The target is a stress responsive alpha/beta barrel protein from Lachnospiraceae. Its binding site spans neighboring helices and an adjoining pocket lined partly by beta strands.

Target sequence: MVKHIVLWKFQEQLDPQQRKEAGEKMREILEPLKEVIPGVISLRIETDSLDGSNRDVMLFGEYESEEALNNYAVHPAHVEAGKYVRSVTCERACFDYQVREG

The starting design is a 72-residue minibinder: SSAFKKLFNYYREVLREEGLYDELVRRFEEEMRNGDLSPRRMLEIIFEMLREIYEREREERGEDGDDYDYDN

A model of the two together, with the target as the first chain:
């Protein structure tokens, strides 16, 4: 099992209402992808960061394998969703890892 | 169904903005004439059309292997 963690800030020009709408839209177009992209176990968008956070929005994904993660990355539904995400976010950080089996 | 509706509506609008709505309708009609048009098949057709757009864009860039940031 492979885990995929992405963190972003919202772009500076977005006001609080636009940030709320952007987070909602990211959730709407990303979380259902587990239903249409094979090998995706779970996808979750988190937007209500605590005050100590230095990012505004997180994607947490779980995939059957590194191959499944790579297939997700290039899938047309994901690539198209990425265009929207880039239009509202910046300062992307990513951490991918293989789950230890013992 | 709710997740499918939201995704379908979103990608249909993407294709409309690309000027490809009539082509999408044509492909749906052809699929219906040849048999069934299932929700799964509708999404497959949409994703095929999106893939075609991306391949055309890559060819227009000269296929130099530019990194497209696909990581969400």
């Amino acid at each position: 099992m492979v885990k995929h963690i992405v963190l972003w800030k919202f772009q500076e020009q977005l006001d609080p209402q636009q940030r709320k709408e952007a987070g909602e839209k990211m959730r709407e177009i990303l979380e259902p992808l587990k239903e249409v992209i094979p090998g995706v176990i779970s996808l979750r968008i988190e937007t209500d960061s605590l005050d100590g956070s230095n990012r505004d929005v997180m994607l947490f994904g779980e995939y059957e394998s590194e191959e499944a993660l790579n297939n997700y990355a290039v899938h047309p539904a994901h690539v198209e969703a990425g265009k929207y995400v880039r239009s509202v976010t910046c300062e992307r950080a990513c951490f991918d890892y293989q789950v230890r089996e013992g | 169904s709710s997740a499918f509706k939201k995704l379908f509506n979103y990608y249909r609008e993407v294709l409309r903005e690309e000027g490809l709505y009539d082509e999408l309708v044509r492909r749906f009609e052809e699929e219906m004439r040849n048999g069934d048009l299932s929700p799964r098949r509708m999404l497959e057709i949409i994703f095929e059309m999106l893939r075609e757009i991306y391949e055309r864009e890559r060819e227009e860039r000269g296929e130099d292997g530019d990194d497209y940031d696909y990581d969400n």

The binder's first and third helices lie against target residues Lys25 to Val36 and His75 to Glu80, while its C-terminal tail reaches toward target His4 and Arg92. All structures, and all verdicts on whether binding rises, falls or holds, are computed rather than measured. Each mutant is made from the best design so far, called the working design, and compared with it.

Does binding survive N72A intact? Yes, and it is predicted to improve. The binder's last residue gives up a side-chain hydrogen bond to target His78 and packing against His78 and Val85. As alanine it settles against target Trp8 and Leu30 and adds a backbone hydrogen bond to target Tyr72. A small nonpolar group seems to suit this pocket, and N72A is carried forward.

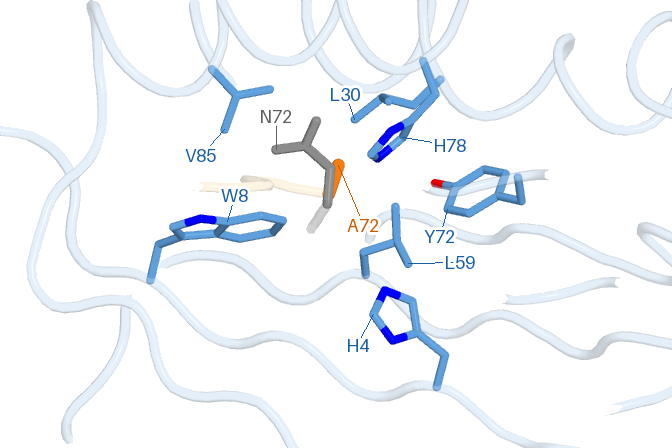
N72A near target His4, Trp8, Leu30 and His78, with the old side chain gray, the new one orange and target residues blue. Throughout, dashed lines are the polar contacts of just the one model drawn; only those that persist from model to model count as bonds in the text.

How would Y10N/D69A change the interaction with the target? It would be expected to weaken it. In the binder's first helix, Tyr10 rests on target Lys25 and Ile29, which the shorter, polar asparagine hardly reaches. Binder Ala69 gains contact with target Ala73 and Val74, so the lost aromatic packing is the likelier cause, though neither substitution is isolated.

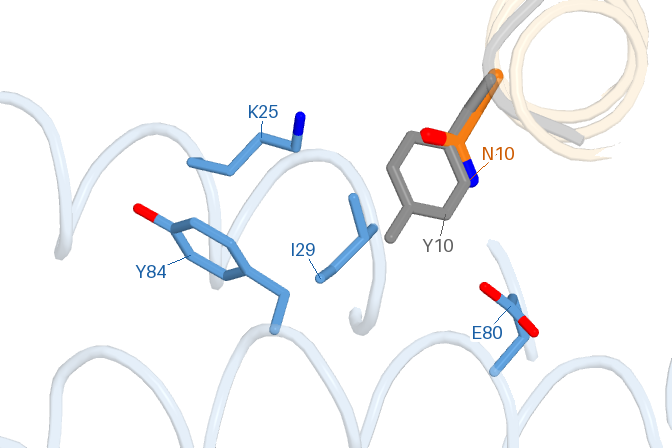
Y10N beside target Lys25, Ile29, Glu80 and Tyr84.

Does the L7M/F47Q/E57Q mutant represent an improvement in binding? No, a large predicted regression. Binder Leu7 and Phe47 normally cover a mostly nonpolar surface that includes target Leu33, Val36 and Pro76, and binder Glu57 forms a salt bridge with target Lys83. The mutant cannot be placed reliably on the target, and any of the three substitutions could contribute.

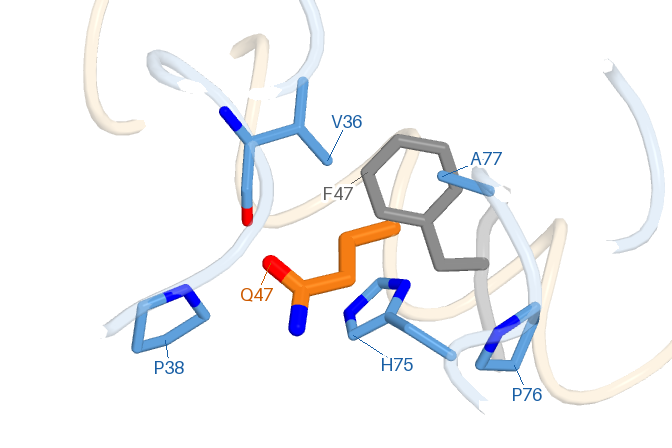
F47Q beside target Val36, His75, Pro76 and Ala77.

What happens to predicted affinity with F47K? It falls sharply. Phe47, in the binder's third helix, spans target Val36, His75, Pro76 and Ala77, and with lysine no credible complex emerges. A flexible, charged side chain is probably a poor replacement for a ring on this patch, since burying a charge costs it its surrounding water.

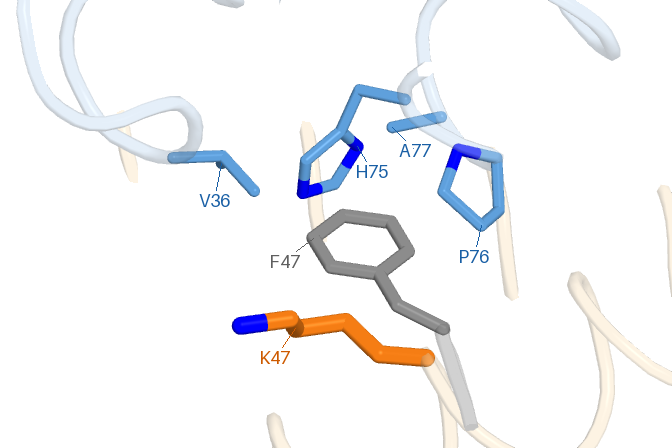
F47K with target Val36, His75, Pro76 and Ala77.

For binding, is Y11M/R51V an upgrade or a downgrade? A large downgrade, as computed. Binder Tyr11 lies against target Ala77 and Glu80 and hydrogen bonds to the Ala77 backbone, while binder Arg51 leans on target Pro76. With both replaced, the binder's position becomes uncertain, and the blame cannot be divided between them.

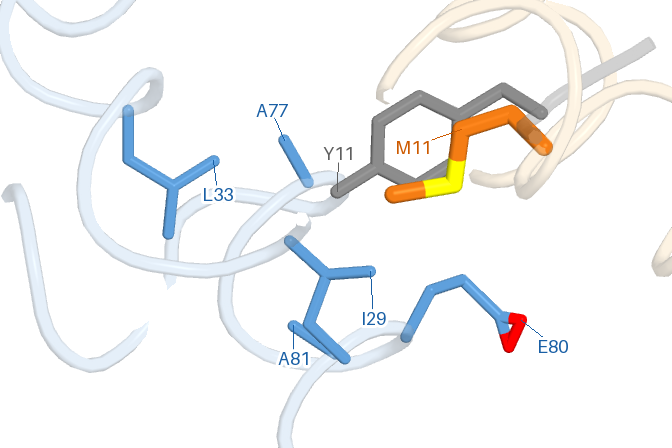
Y11M among target Ile29, Leu33, Ala77 and Glu80.

Is Y11A an upgrade over the working design? No, it is predicted to be a severe downgrade. Cutting binder Tyr11 back to a methyl group is enough to leave no dependable bound structure. Alanine presumably cannot fill the space against target Ala77 and Glu80, although this substitution removes bulk and a hydrogen bond together.

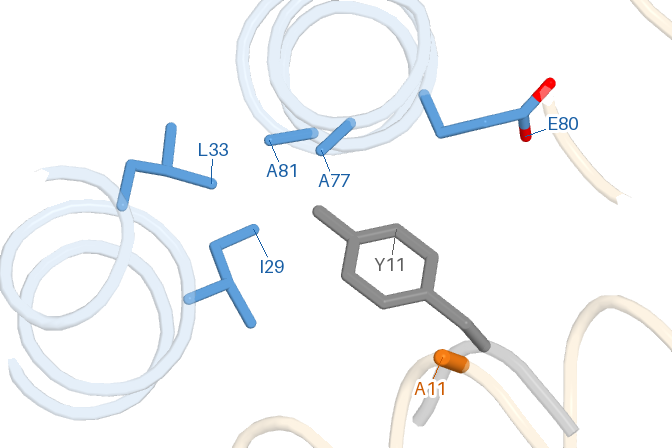
Y11A facing target Ala77, Glu80 and Ala81.

Does binding survive E18K/D69Y intact? Yes, and modelled binding improves. Neither original residue has a lasting contact with the target. Tyr69, in the binder's fourth helix, now covers target Ala73, Val74 and Val79, whereas binder Lys18 sits near the like charge of target Lys83, which does not explain a gain. The added packing may help, but neither substitution can claim the credit alone. Both join the working design.

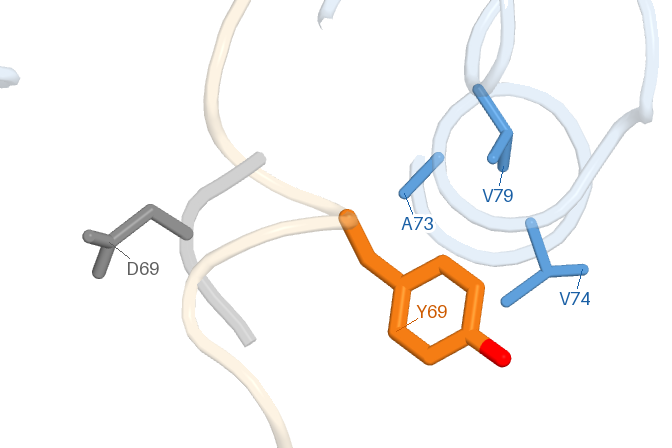
D69Y near target Ala73, Val74 and Val79, with the old binder laid onto the new pose.

How would D71Y change the interaction? By prediction, it likely wouldn't change its strength. In the binder's tail, Asp71 touches target Gly82 and forms a salt bridge with Arg86. Tyrosine trades these for packing against target Arg92, keeping the backbone hydrogen bond to that residue. The exchange appears about even, and the working design keeps aspartate.

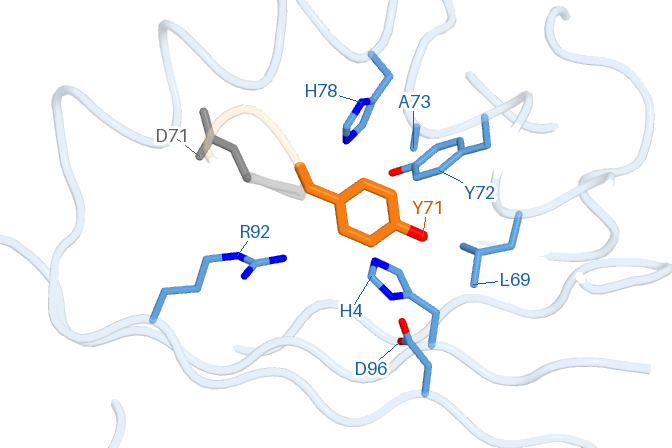
D71Y with target His4, Tyr72, His78 and Arg92.

Does R51W/Y69T represent an improvement in binding? No, a computed regression. Binder Trp51 keeps the arginine's contact with target Pro76 and adds Val74, while binder Thr69 holds target Ala73 and Val74 but loses Val79. Other contacts appear elsewhere, so the contacts alone do not account for the decline.

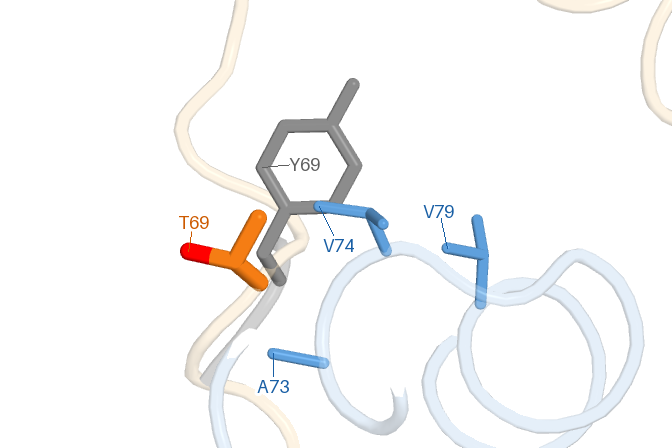
Y69T beside target Ala73, Val74 and Val79.

How does predicted affinity respond to Y11K/Y68Q/Y69Q? It drops steeply. Three binder rings go at once: Tyr11 from target Ala77 and Glu80, Tyr68 from target Arg86, and Tyr69 from target Ala73, Val74 and Val79. No trustworthy arrangement on the target remains. The Y11A result makes position 11 a plausible cause, but the two glutamines may share the responsibility.

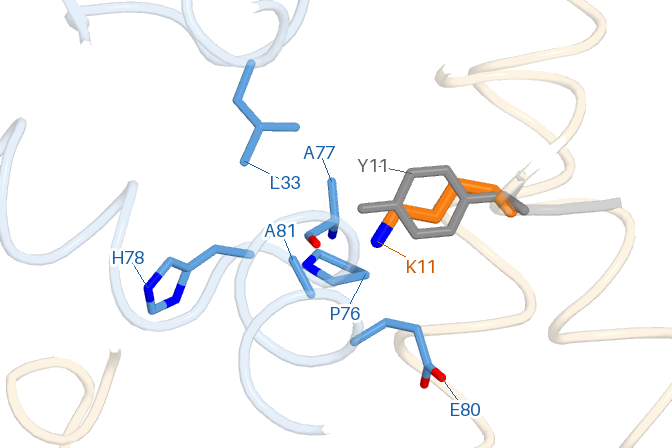
Y11K near target Leu33, Ala77 and Glu80, with the mutant laid onto the earlier design's pose.

Is L43M/A72W an upgrade or a downgrade for binding? A large predicted downgrade. Binder Leu43 only grazes target Val36, and methionine finds no stable contact. At the binder's terminus, tryptophan loses alanine's packing against target Trp8 and Leu30, along with the backbone hydrogen bonds to target His4, Tyr72 and His78. The likeliest reading is that the large ring does not fit the pocket, though L43M may contribute.

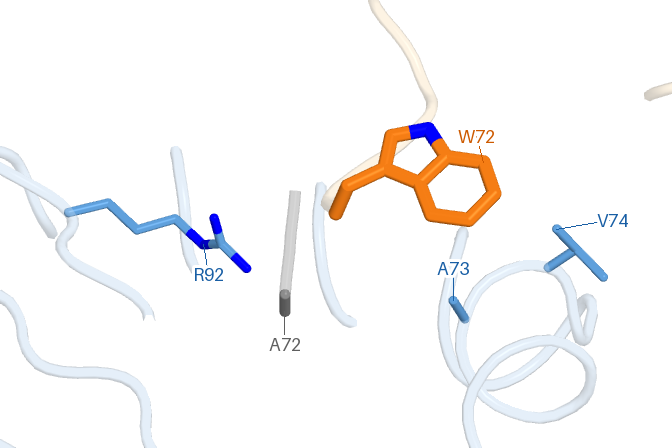
A72W near target Ala73, Val74 and Arg92, with the old binder laid onto the new pose.

Is Y69S an upgrade over the working design? No, the prediction is a sideways move. Binder Ser69 retains contact with target Ala73 but gives up Val74 and Val79, while the binder's helices pick up contacts with target Ile29 and Glu80. The ring therefore seems dispensable, which cautions against crediting it for the E18K/D69Y gain. Tyr69 stays in the working design.

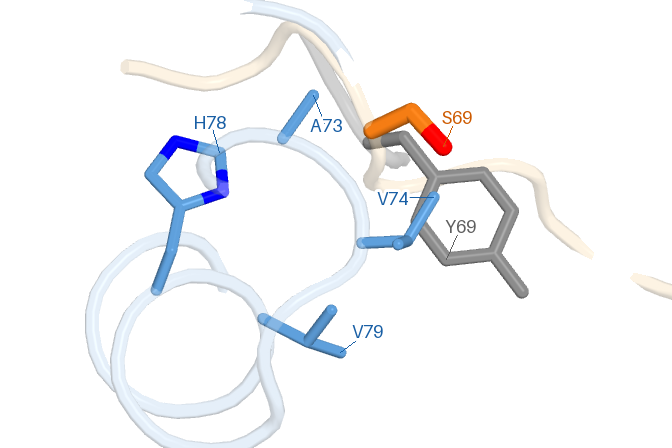
Y69S with target Ala73, Val74, His78 and Val79.

Does binding survive F47V intact? No, it is predicted to weaken. Binder Val47 reaches only target His75, losing the ring's contacts with Val36, Pro76 and Ala77. The setback is milder than with lysine, suggesting that nonpolar character helps here but that the patch also needs a broad side chain.

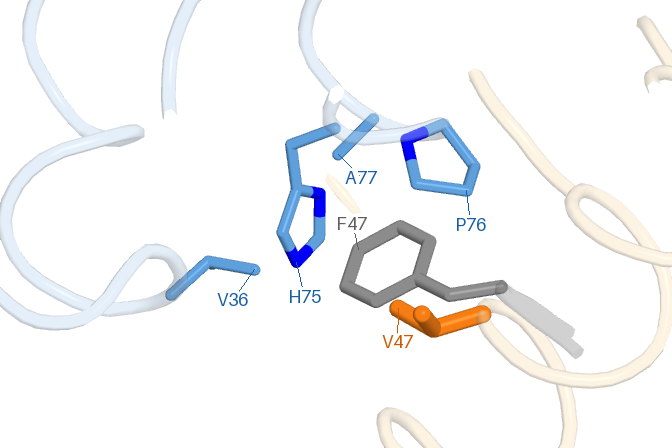
F47V opposite target Val36, His75, Pro76 and Ala77.

How would Y11L/Y54H/D71Y change the interaction? It would be expected to strengthen it greatly. Binder Leu11 still touches target Glu80 but loses the hydrogen bond to Ala77, so that bond is apparently not essential. Binder His54 preserves tyrosine's packing against target Pro76, Val79 and Glu80 and its hydrogen bond to Glu80. Binder Tyr71 exchanges aspartate's salt bridge for a place among target Trp8, Val85, Arg86 and Arg92, with a hydrogen bond to Thr89. Because D71Y alone is neutral and sits differently, this fit may depend on its companions. All three are carried forward.

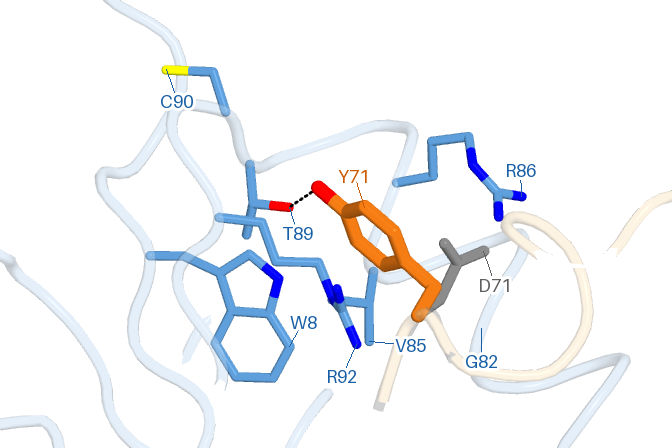
D71Y in the triple mutant, among target Trp8, Val85, Arg86, Thr89 and Arg92.

Does Y10L/D67Q/Y71F represent an improvement in binding? No, a modelled regression. Binder Leu10 touches target Glu28 and Ile29 but loses Lys25 and a hydrogen bond to the Glu80 backbone, and binder Gln67 gives up a backbone hydrogen bond to target Arg86. Binder Phe71, with no hydroxyl to offer target Thr89, moves toward target His4, Tyr72 and His78, while binder Tyr70 takes over Trp8 and Val85. The hydroxyl may help orient the tail, but its effect cannot be separated from the other losses.

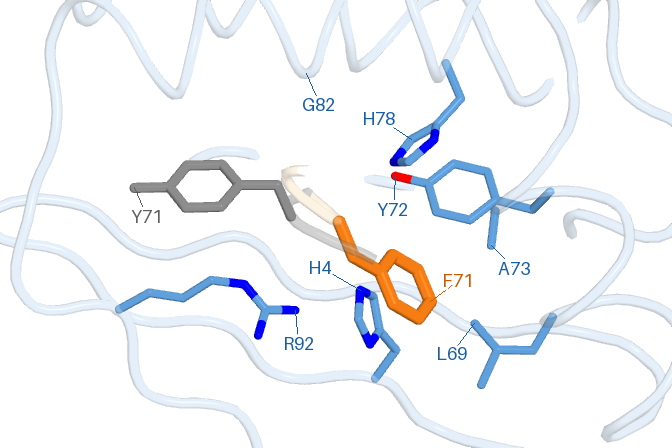
Y71F near target His4, Leu69, Tyr72, Ala73 and His78.

What happens to predicted affinity with F4L/Y10F? It rises. Binder Leu4 meets target Glu35, where phenylalanine has no consistent partner. Binder Phe10 loses the hydrogen bond to the target Glu80 backbone but keeps Lys25 and Ile29 and adds packing against Glu80, Ala81 and Tyr84. Without its hydroxyl, the ring may sit more snugly between these target helices, although the gain belongs to the pair. Both substitutions enter the working design.

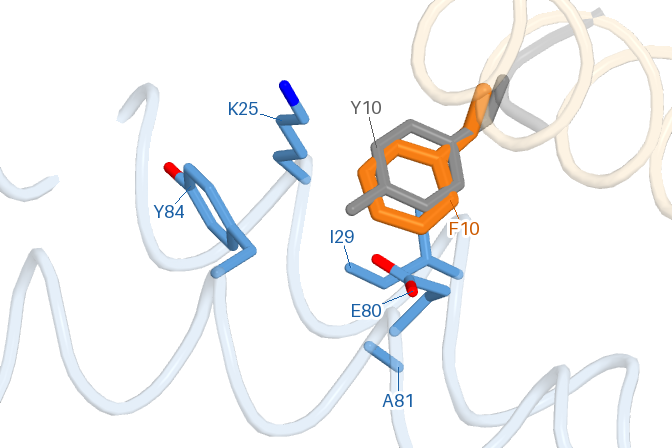
Y10F among target Lys25, Ile29, Glu80, Ala81 and Tyr84.

For binding, is K6A/K18E/L50D an upgrade or a downgrade? A large computed downgrade. In the working design, binder Lys6 forms a salt bridge with target Glu28, Lys18 lies near target Lys83, and Leu50 rests on target Pro76 and Glu80. The mutant has no well-defined position on the target. An aspartate beside target Glu80 could replace packing with repulsion, and K6A removes the salt bridge. Any benefit from reversing the charge at position 18 seems insufficient to compensate, though none of these effects is isolated.

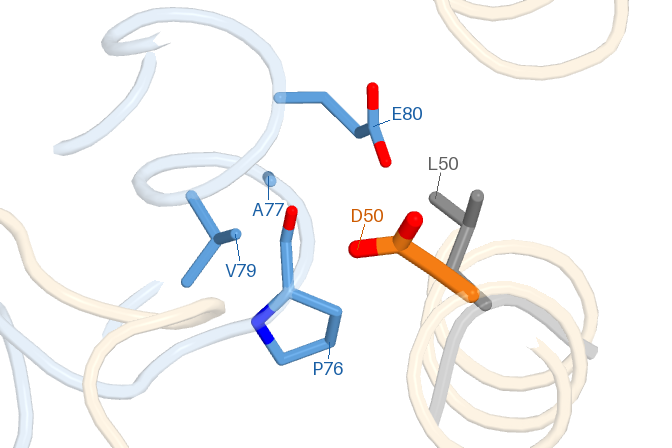
L50D beside target Pro76, Ala77, Val79 and Glu80, with the mutant laid onto the earlier design's pose.

Is V14Y/Y68E an upgrade over the working design? No, it is a major predicted downgrade. Binder Tyr14 keeps valine's contact with target Glu80 and adds a hydrogen bond to Lys83. Binder Glu68 loses the ring's packing against target Val79 and Lys83, only brushing Lys83 and Arg86, and binder Tyr69 loses its backbone hydrogen bond to target His78. A loosened fourth helix is a reasonable explanation, but the extra bulk at position 14 could also matter.

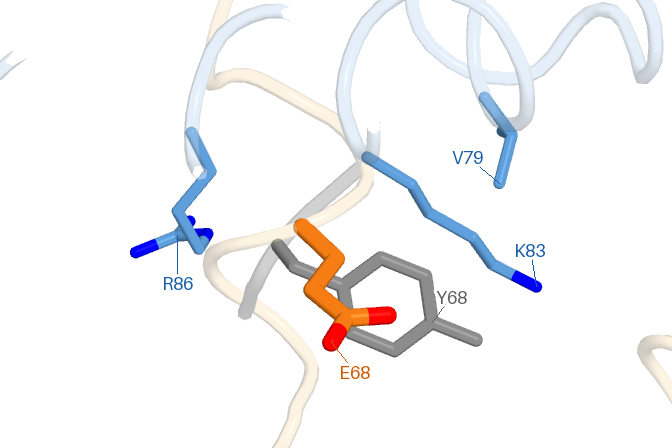
Y68E beside target Val79, Lys83 and Arg86.

The best design overall carries F4L/Y10F/Y11L/E18K/Y54H/D69Y/D71Y/N72A. It is predicted to bind far better than the starting design, and its interface is modelled with confidence.

Final sequence: SSALKKLFNFLREVLREKGLYDELVRRFEEEMRNGDLSPRRMLEIIFEMLREIHEREREERGEDGDDYYYYA

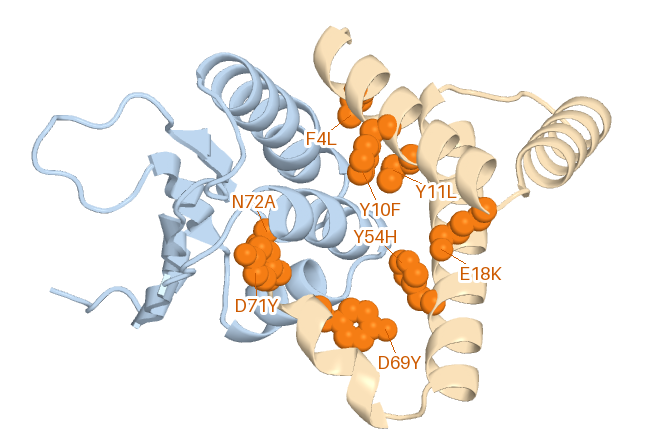
The final complex, with the target pale blue, the binder pale orange and the side chains that differ from the start as orange spheres.

Against this target, the predictions favor a largely nonpolar face laid across the target's helices. In the binder's first helix, that means Leu7 on target Ile29, Pro32 and Leu33, an aromatic ring at position 10 reaching from Ile29 toward Tyr84, and a substantial side chain at position 11 against Ala77 and Glu80. Tyrosine and leucine both serve at 11, whereas alanine fares badly, as do the combinations containing methionine or lysine. In the third helix, Phe47 is preferred to smaller or charged residues over target Val36 and His75 to Ala77, with Leu50 and a hydrogen-bonding ring at position 54 covering target Pro76 and Glu80. Salt bridges from binder Lys6 to target Glu28 and from binder Glu57 to target Lys83 flank this face, though neither is tested alone.

Toward the binder's C terminus, the predictions favor keeping Tyr68 against target Val79 and Lys83, a tyrosine at position 71 that reaches target Trp8 and Thr89 when accompanied by Leu11 and His54, and a small alanine at position 72 whose backbone can hydrogen bond within the pocket. Position 69 is more forgiving, accepting serine as readily as tyrosine. The clearest things to avoid are cutting position 11 down to alanine and shrinking or charging position 47. The combined mutants also argue against losing the rings at 10 and 68, placing an acid at 50, or adding bulk at 72.